The target is the bacterial phosphoribosylformylglycinamidine synthase subunit PurS.

Target sequence: MANYFVKIFITYRKGVLDPQGIAVEKAAHSLGFEKVKNVKVGKYITMNIEADSPEEVKREIEEMAKKFLVNPVIEEYTYEVEEVKR

Starting nanobody, numbered sequentially like the target: EVQLVESGGGLVQPGGSLRLSCAASGRIFFIAGMAWYRQAPGKGRELVAGIYDDGSTDYADSVKGRFTISRDNAKNTLYLQMNSLRPEDTAVYYCAARIRFRVIPRGFREADMNYWGQGTLVTVSS

Folding the sequences together gives this model.
């Protein structure tokens, strides 16, 4: 049994409108940052997971993404798994 | 952080074989994939072969059937068996590791690799 620190990065899929990105880009232009383009806003989720192996952590993250963490119609995700020293 | 150290490079005649090794050390990350890249004199760095954490592999067309990538997960060691070597295989070979898991799409883009070794020179010449 070990502790793992997990970082999950969730963004809109290619071709899906990003309303927050559009709003940020518009605000940037109005404040004089005229060369800012293609702003994207995603979610960054961190968590700790106790598990017997990093392969178990991988399975749990992917199951959570499938069940509730990620909307597969409009979002995609990546993640990193780090073993935490005591 | 992960440190990558390549070994096994050298001079070999055309048609010969070499086996490269890359020892990964350090701790912390479950590695999503590892790959070999090469850079010939005057050229950009290109993918040679990659292996995912599940053991599946990708190869550049120029090396298919001649090179074999493999990984010993227990020893955190990446291997490249290079057979039927040709002068155009002459390059500095680099080991690289990716810590970011990506469900789709799969691939070994150079920009996605998080850690790199210092390289080992392979020269194929008479």
């Amino acid at each position: 049994m070990a502790n793992y620190f997990v970082k999950i990065f969730i963004t809109y899929r290619k071709g899906v409108l990003d309303p927050q990105g559009i709003a940020v880009e518009k605000a940037a232009h109005s404040l004089g940052f005229e060369k800012v383009k293609n702003v994207k806003v995603g979610k960054y989720i961190t968590m700790n997971i106790e598990a017997d192996s990093p392969e178990e952590v991988k399975r749990e993250i992917e199951e959570m993404a499938k069940k509730f963490l990620v909307n597969p119609v409009i979002e995609e995700y990546t993640y990193e798994v780090e073993e935490v020293k005591r | 952080e992960v440190q990558l150290v390549e070994s096994g490079g050298g001079l070999v005649q055309p048609g010969g074989s070499l086996r490269l090794s890359c020892a990964a050390s350090g701790r912390i990350f479950f590695i999503a994939g590892m790959a070999w890249y090469r850079q010939a004199p005057g050229k950009g760095r290109e993918l040679v072969a990659g292996i995912y954490d599940d053991g599946s592999t990708d190869y550049a067309d120029s090396v298919k059937g001649r090179f074999t990538i493999s990984r010993d997960n227990a020893k955190n060691t990446l291997y490249l068996q290079m057979n039927s070597l040709r002068p155009e295989d002459t390059a500095v070979y680099y080991c690289a590791a990716r810590i970011r898991f990506r469900v789709i799409p799969r691939g070994f883009r150079e920009a996605d690799m998080n850690y790199w070794g210092q390289g080992t020179l392979v020269t194929v010449s008479s």

Every structure and binding outcome here is a computed prediction, not a measurement.

## Mutant 1: positions 27, 28 and 99

What happens when the nanobody changes R to E at position 27, I to Y at position 28 and I to H at position 99? In CDR1, R27 has no lasting target contact, while I28 shares a backbone hydrogen bond with target E83. In CDR3, I99 rests against target E80.

Prediction: The effect is strongly negative, so the starting design remains the current lead. No reliable binding pose emerges, and the loss cannot be assigned to any one substitution.

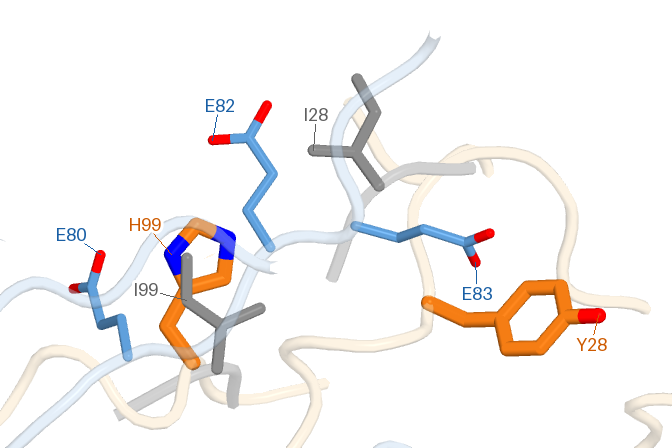
I to H at position 99 and I to Y at position 28, overlaid on the starting pose, with old side chains gray, new ones orange and target E80, E82 and E83 blue. Here and below, any dashes link polar atoms that lie close in one sampled model; a bond that most other predictions lack is treated as absent in the text.

## Mutant 2: positions 29 and 102

How does the binder respond to F to L at position 29 and R to K at position 102? F29, in CDR1, lies against target E82, and R102, in CDR3, against target T78.

Prediction: This pair has a large negative effect, leaving the pose uncertain. Leucine stays hydrophobic and lysine stays positive, which suggests that shape matters at one or both sites.

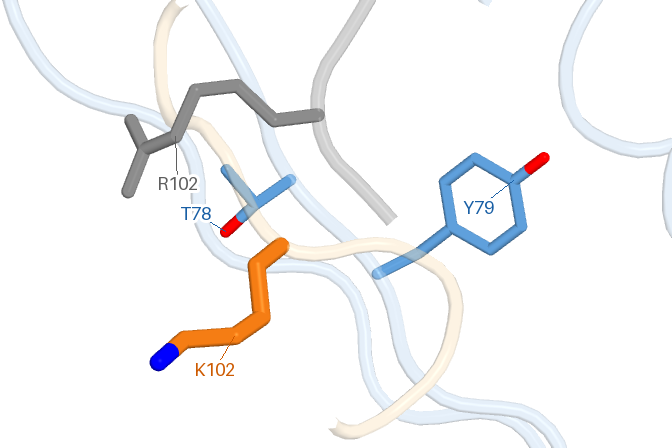
R to K at position 102, overlaid on the starting pose near target T78 and Y79.

## Mutant 3: positions 29 and 103

What about F to R at position 29 with V to Q at position 103? F29 touches target E82, and V103, in CDR3, touches target Y77.

Prediction: The effect is sharply negative, with no convincing complex. Arginine could in principle pair with target E82, but any attraction apparently fails to offset the loss of these hydrophobic side chains.

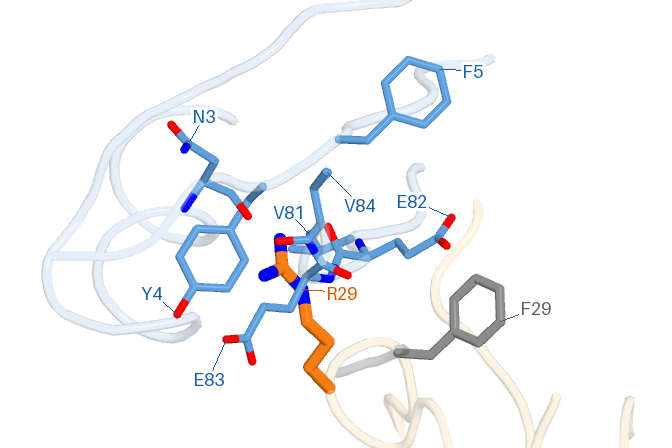
F to R at position 29, overlaid on the starting pose near target Y4, V81 and E82.

## Mutant 4: aspartate and leucine

What follows from F to D at position 29 and V to L at position 103? The original side chains meet target E82 and Y77, respectively.

Prediction: A strongly negative effect, and the binder cannot be placed reliably. Aspartate may be repelled by target E82, though the larger leucine could also contribute.

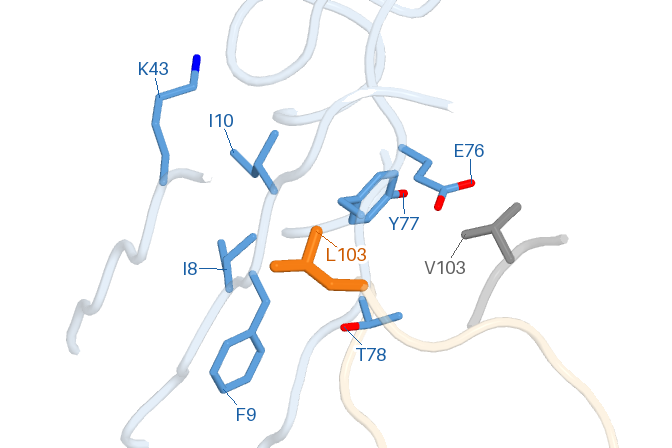
V to L at position 103, overlaid on the starting pose near target E76, Y77 and T78.

## Mutant 5: positions 29 and 99

How do F to E at position 29 and I to V at position 99 fare? F29 and I99 lean on two glutamates of one target strand, E82 and E80.

Prediction: Their effect is heavily negative, and no clear pose forms. Valine removes just one carbon, so placing an acid beside target E82 seems the likelier cause, although this mutant cannot separate the two.

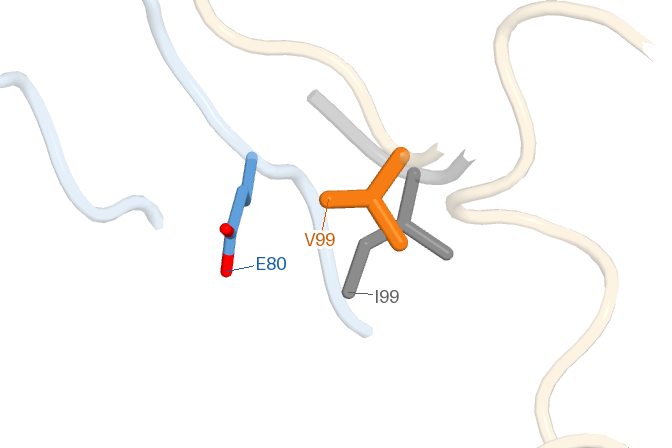
I to V at position 99, overlaid on the starting pose beside target E80.

## Mutant 6: positions 28 and 30

What if CDR1 changes I to T at position 28 and F to V at position 30? I28 pairs its backbone with target E83. F30 touches target P54, E55, K58 and V81, and shares a backbone hydrogen bond with that valine.

Prediction: The effect is positive, and this mutant becomes the current lead. Both backbone bonds survive. T28 now touches and hydrogen bonds to target E82, while V30 contacts only target P54 and V81. Binder R100 also gains a hydrogen bond to target T78. Threonine's hydroxyl may suit its acidic neighbor, and valine may fit more easily between the target's helix and strand, but neither earns the credit alone.

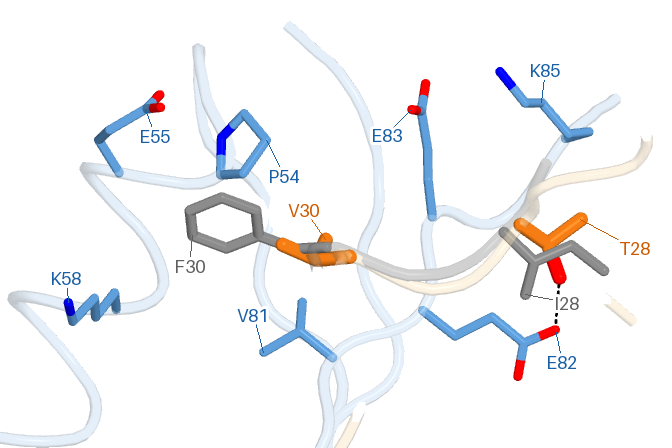
F to V at position 30 and I to T at position 28, with target P54, V81, E82 and E83.

## Mutant 7: positions 53 and 99

What comes of D to Y at position 53 plus I to Y at position 99? D53, in CDR2, forms a salt bridge with K58 on the target's helix, and I99 contacts target E80.

Prediction: Against the current lead, the effect is strongly negative, with no dependable pose. Tyrosine cannot keep the salt bridge, and a ring at position 99 may crowd the target strand.

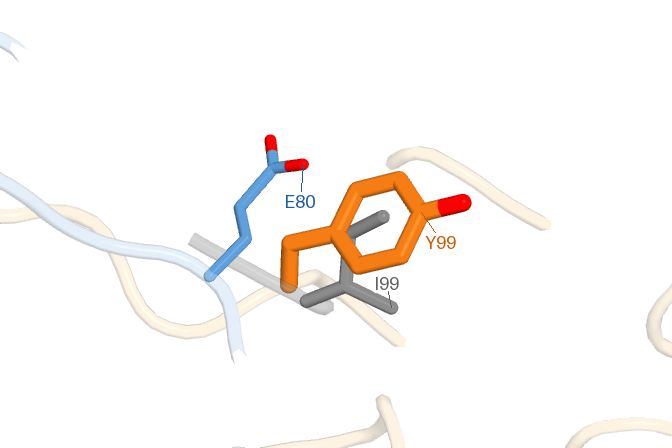
I to Y at position 99, overlaid on the lead's pose beside target E80.

## Mutant 8: position 100

What does R to E at position 100 do? This CDR3 arginine touches target F9, T78, Y79 and E80, with a hydrogen bond to the threonine and a salt bridge to the glutamate.

Prediction: Reversing the charge has a large negative effect, and the complex becomes uncertain. Glutamate probably repels target E80 and is too short to cover the surface that arginine spans.

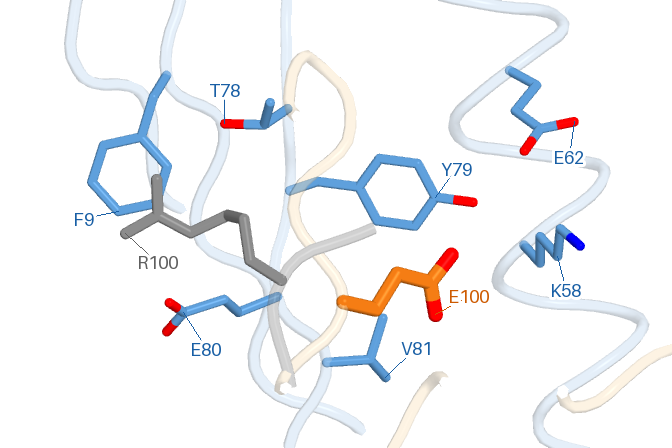
R to E at position 100, overlaid on the lead's pose near target F9, T78, Y79 and E80.

## Mutant 9: position 29

How does H compare with F beside target E82? The only substitution is F to H at position 29, where phenylalanine rests on that glutamate.

Prediction: The effect is strongly negative, with no trustworthy pose, so position 29 matters on its own. Histidine's smaller, more polar ring may cover the glutamate's carbon chain poorly or give CDR1 less support.

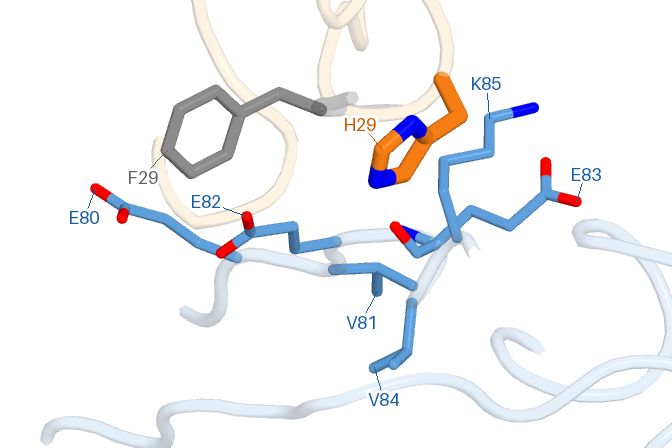
F to H at position 29, overlaid on the lead's pose near target E80, V81 and E82.

## Mutant 10: position 99

What does I to Y at position 99 do by itself? I99 sits against target E80, and this time binder D53 is retained.

Prediction: Even alone, the substitution has a strongly negative effect and leaves the pose unresolved. The site probably lacks room for a large ring. Mutant 7 therefore says little about the importance of binder D53.

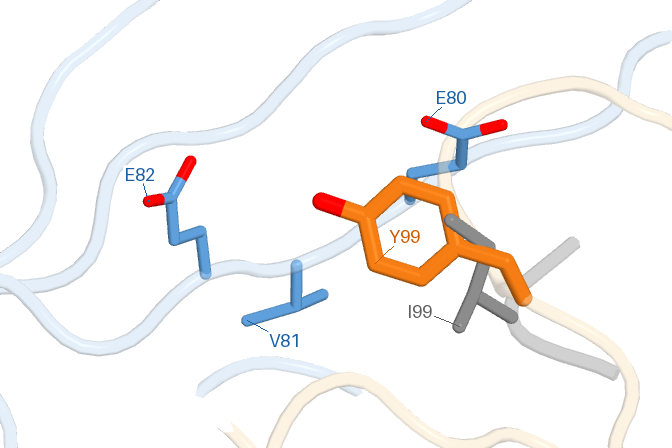
I to Y at position 99, overlaid on the lead's pose near target E80, V81 and E82.

## Mutant 11: positions 28 and 99

What happens with T to V at position 28 and I to T at position 99? T28 touches and hydrogen bonds to target E82 and pairs its backbone with target E83. I99 leans on target E80.

Prediction: The effect is negative, and the current lead stands. V28 still touches target E82 but loses both hydrogen bonds, while T99 trades packing for a hydrogen bond to target E80. That new bond apparently does not repay the losses.

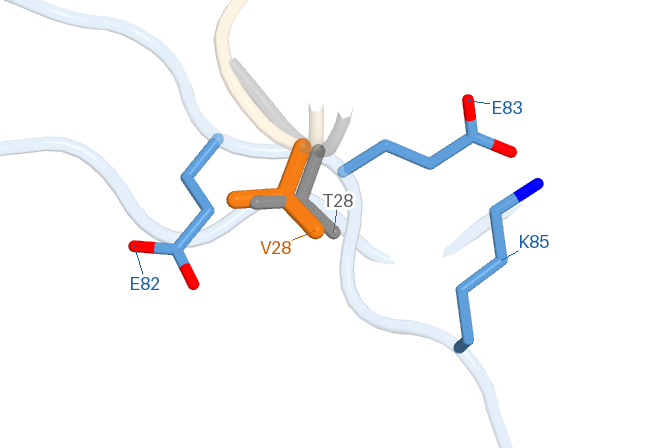
T to V at position 28, with target E82, E83 and K85.

## Mutant 12: position 101

How does CDR3 respond to F to Q at position 101? F101 lies against target K58 and Y79 and shares a backbone hydrogen bond with the latter.

Prediction: A large negative effect follows, with no well-defined complex. Glutamine could make the same backbone bond, so the likely loss is the ring's packing against lysine's carbon chain and the tyrosine.

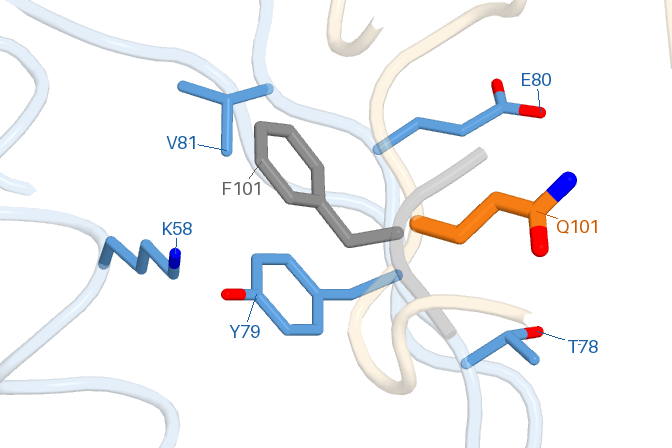
F to Q at position 101, overlaid on the lead's pose near target K58 and Y79.

## Mutant 13: position 98

What about R to E at position 98? This CDR3 arginine makes no consistent contact with the target.

Prediction: Here the effect is positive, and E98 joins the current lead. It has no lasting target contact either, so the contacts do not explain the gain. One possibility is that it eases repulsion within the arginine-rich CDR3.

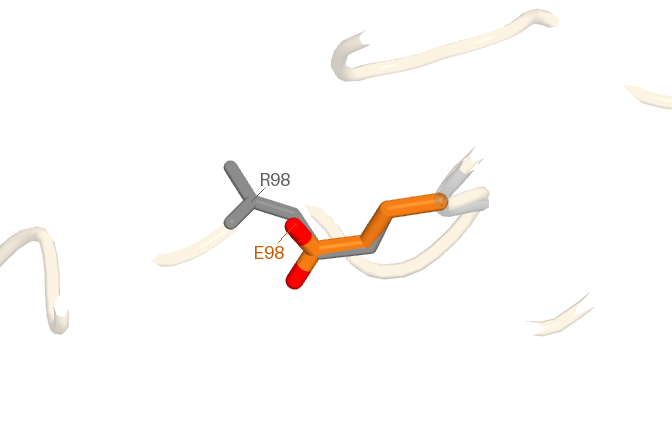
R to E at position 98, with no target residue close enough to draw.

## Mutant 14: positions 29, 30 and 103

What results from F to Y at position 29, V to I at position 30 and V to S at position 103? F29 touches target E82, and V103 touches target Y77. V30 contacts target P54 and V81, with a backbone bond to the latter.

Prediction: The combined effect is positive, and all three enter the current lead. Y29 and I30 preserve their predecessors' contacts. S103 still touches target Y77 and now hydrogen bonds to its backbone through both backbone and side chain. Binder I104 also gains contacts with target R13 and E76. Serine may let CDR3 settle closer to the strand, although the CDR1 substitutions could share the credit.

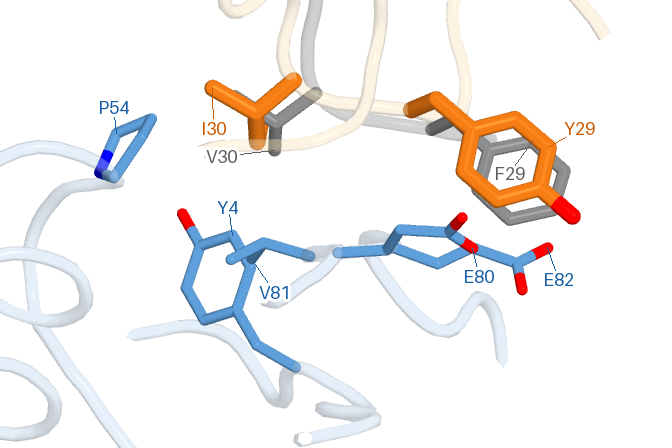
V to I at position 30 and F to Y at position 29, with target Y4, P54, V81 and E82.

## Mutant 15: positions 30, 102 and 103

How do I to Y at position 30, R to F at position 102 and S to F at position 103 fare? I30 meets target P54 and V81, R102 touches target T78, and S103 hydrogen bonds to target Y77.

Prediction: Together they have a strongly negative effect and yield no reliable pose. Phenylalanine lacks serine's hydroxyl, and the added rings may obstruct backbone pairing. Position 30 holds a ring in the starting design, so aromatic character there is an incomplete explanation.

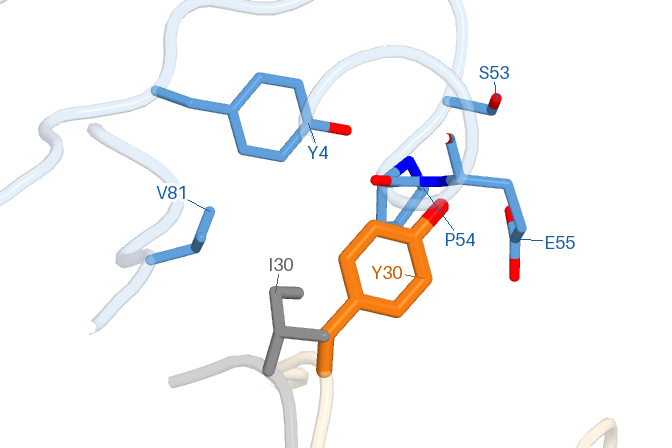
I to Y at position 30, overlaid on the lead's pose near target Y4, P54 and V81.

## Mutant 16: positions 29, 100 and 104

What if Y to W at position 29 accompanies R to Y at position 100 and I to V at position 104? Y29 touches target E82, and I104, in CDR3, touches target R13 and E76. R100 spans target F9, T78 and Y79 and forms a salt bridge with target E80.

Prediction: The effect is strongly negative. W29 spreads across target Y4, P54, V81, E82 and E83, but binder T28 and I30 lose their backbone bonds, and I30 leaves target P54. Y100 keeps only packing with target T78 and E80, and V104 reaches only target E76. Tryptophan may pry CDR1 out of place, compounding the lost salt bridge.

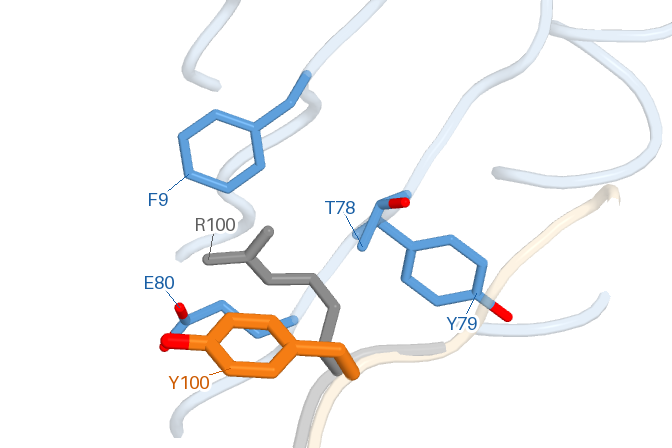
R to Y at position 100, with target F9, T78, Y79 and E80.

## Mutant 17: positions 29, 53 and 101

What comes of Y to W at position 29, D to Y at position 53 and F to L at position 101? Y29 rests on target E82, D53 pairs with target K58, and F101 contacts target K58 and Y79.

Prediction: This combination has a large negative effect and no convincing pose, so the current lead is unchanged. Altering both partners of target K58 may loosen the hold on the helix, and tryptophan may again disturb CDR1.

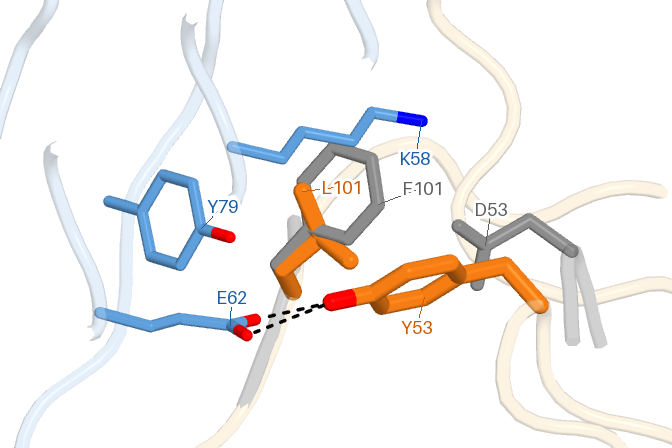
F to L at position 101 and D to Y at position 53, with target K58, E62 and Y79.

## What the predictions favor

Mutant 14 is the best design overall, with much better predicted binding than the start. It differs from the start at T28, Y29, I30, E98 and S103.

Final sequence: EVQLVESGGGLVQPGGSLRLSCAASGRTYIIAGMAWYRQAPGKGRELVAGIYDDGSTDYADSVKGRFTISRDNAKNTLYLQMNSLRPEDTAVYYCAAEIRFRSIPRGFREADMNYWGQGTLVTVSS

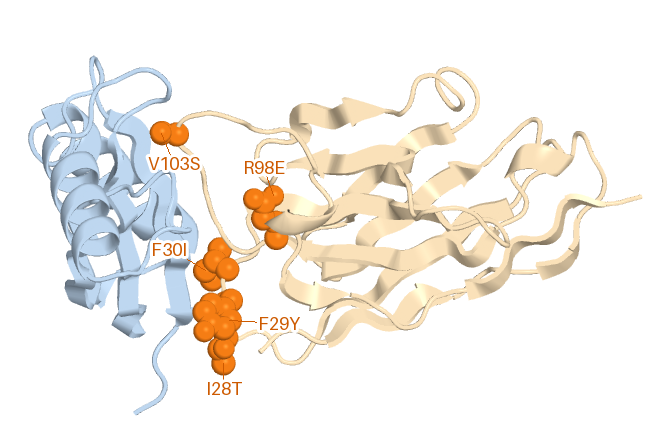
The whole final complex, with the target pale blue, the binder pale orange and side chains that differ from the start as orange spheres.

The predictions favor a binder that follows the target strand from E76 to E83, with binder positions 28, 30, 101 and 103 making backbone hydrogen bonds to it. The preferred combinations put small hydroxyl-bearing residues at 28 and 103, and valine or isoleucine at 30, between target P54 and V81.

Single substitutions give the clearest support for arginine at 100 beside target E80, phenylalanine at 101 against target K58 and Y79, and isoleucine over a bulky ring at 99. Position 29 favors phenylalanine or tyrosine against target E82, and position 98 prefers glutamate to arginine despite having no steady target contact. Binder D53, R102 and I104 complete the modeled interface with a salt bridge and packing, though none is tested alone.

The predictions argue against acids at 29 or 100, which face target glutamates, against giving up the six-membered rings at 29 and 101, and against added bulk that could push the paired backbones apart.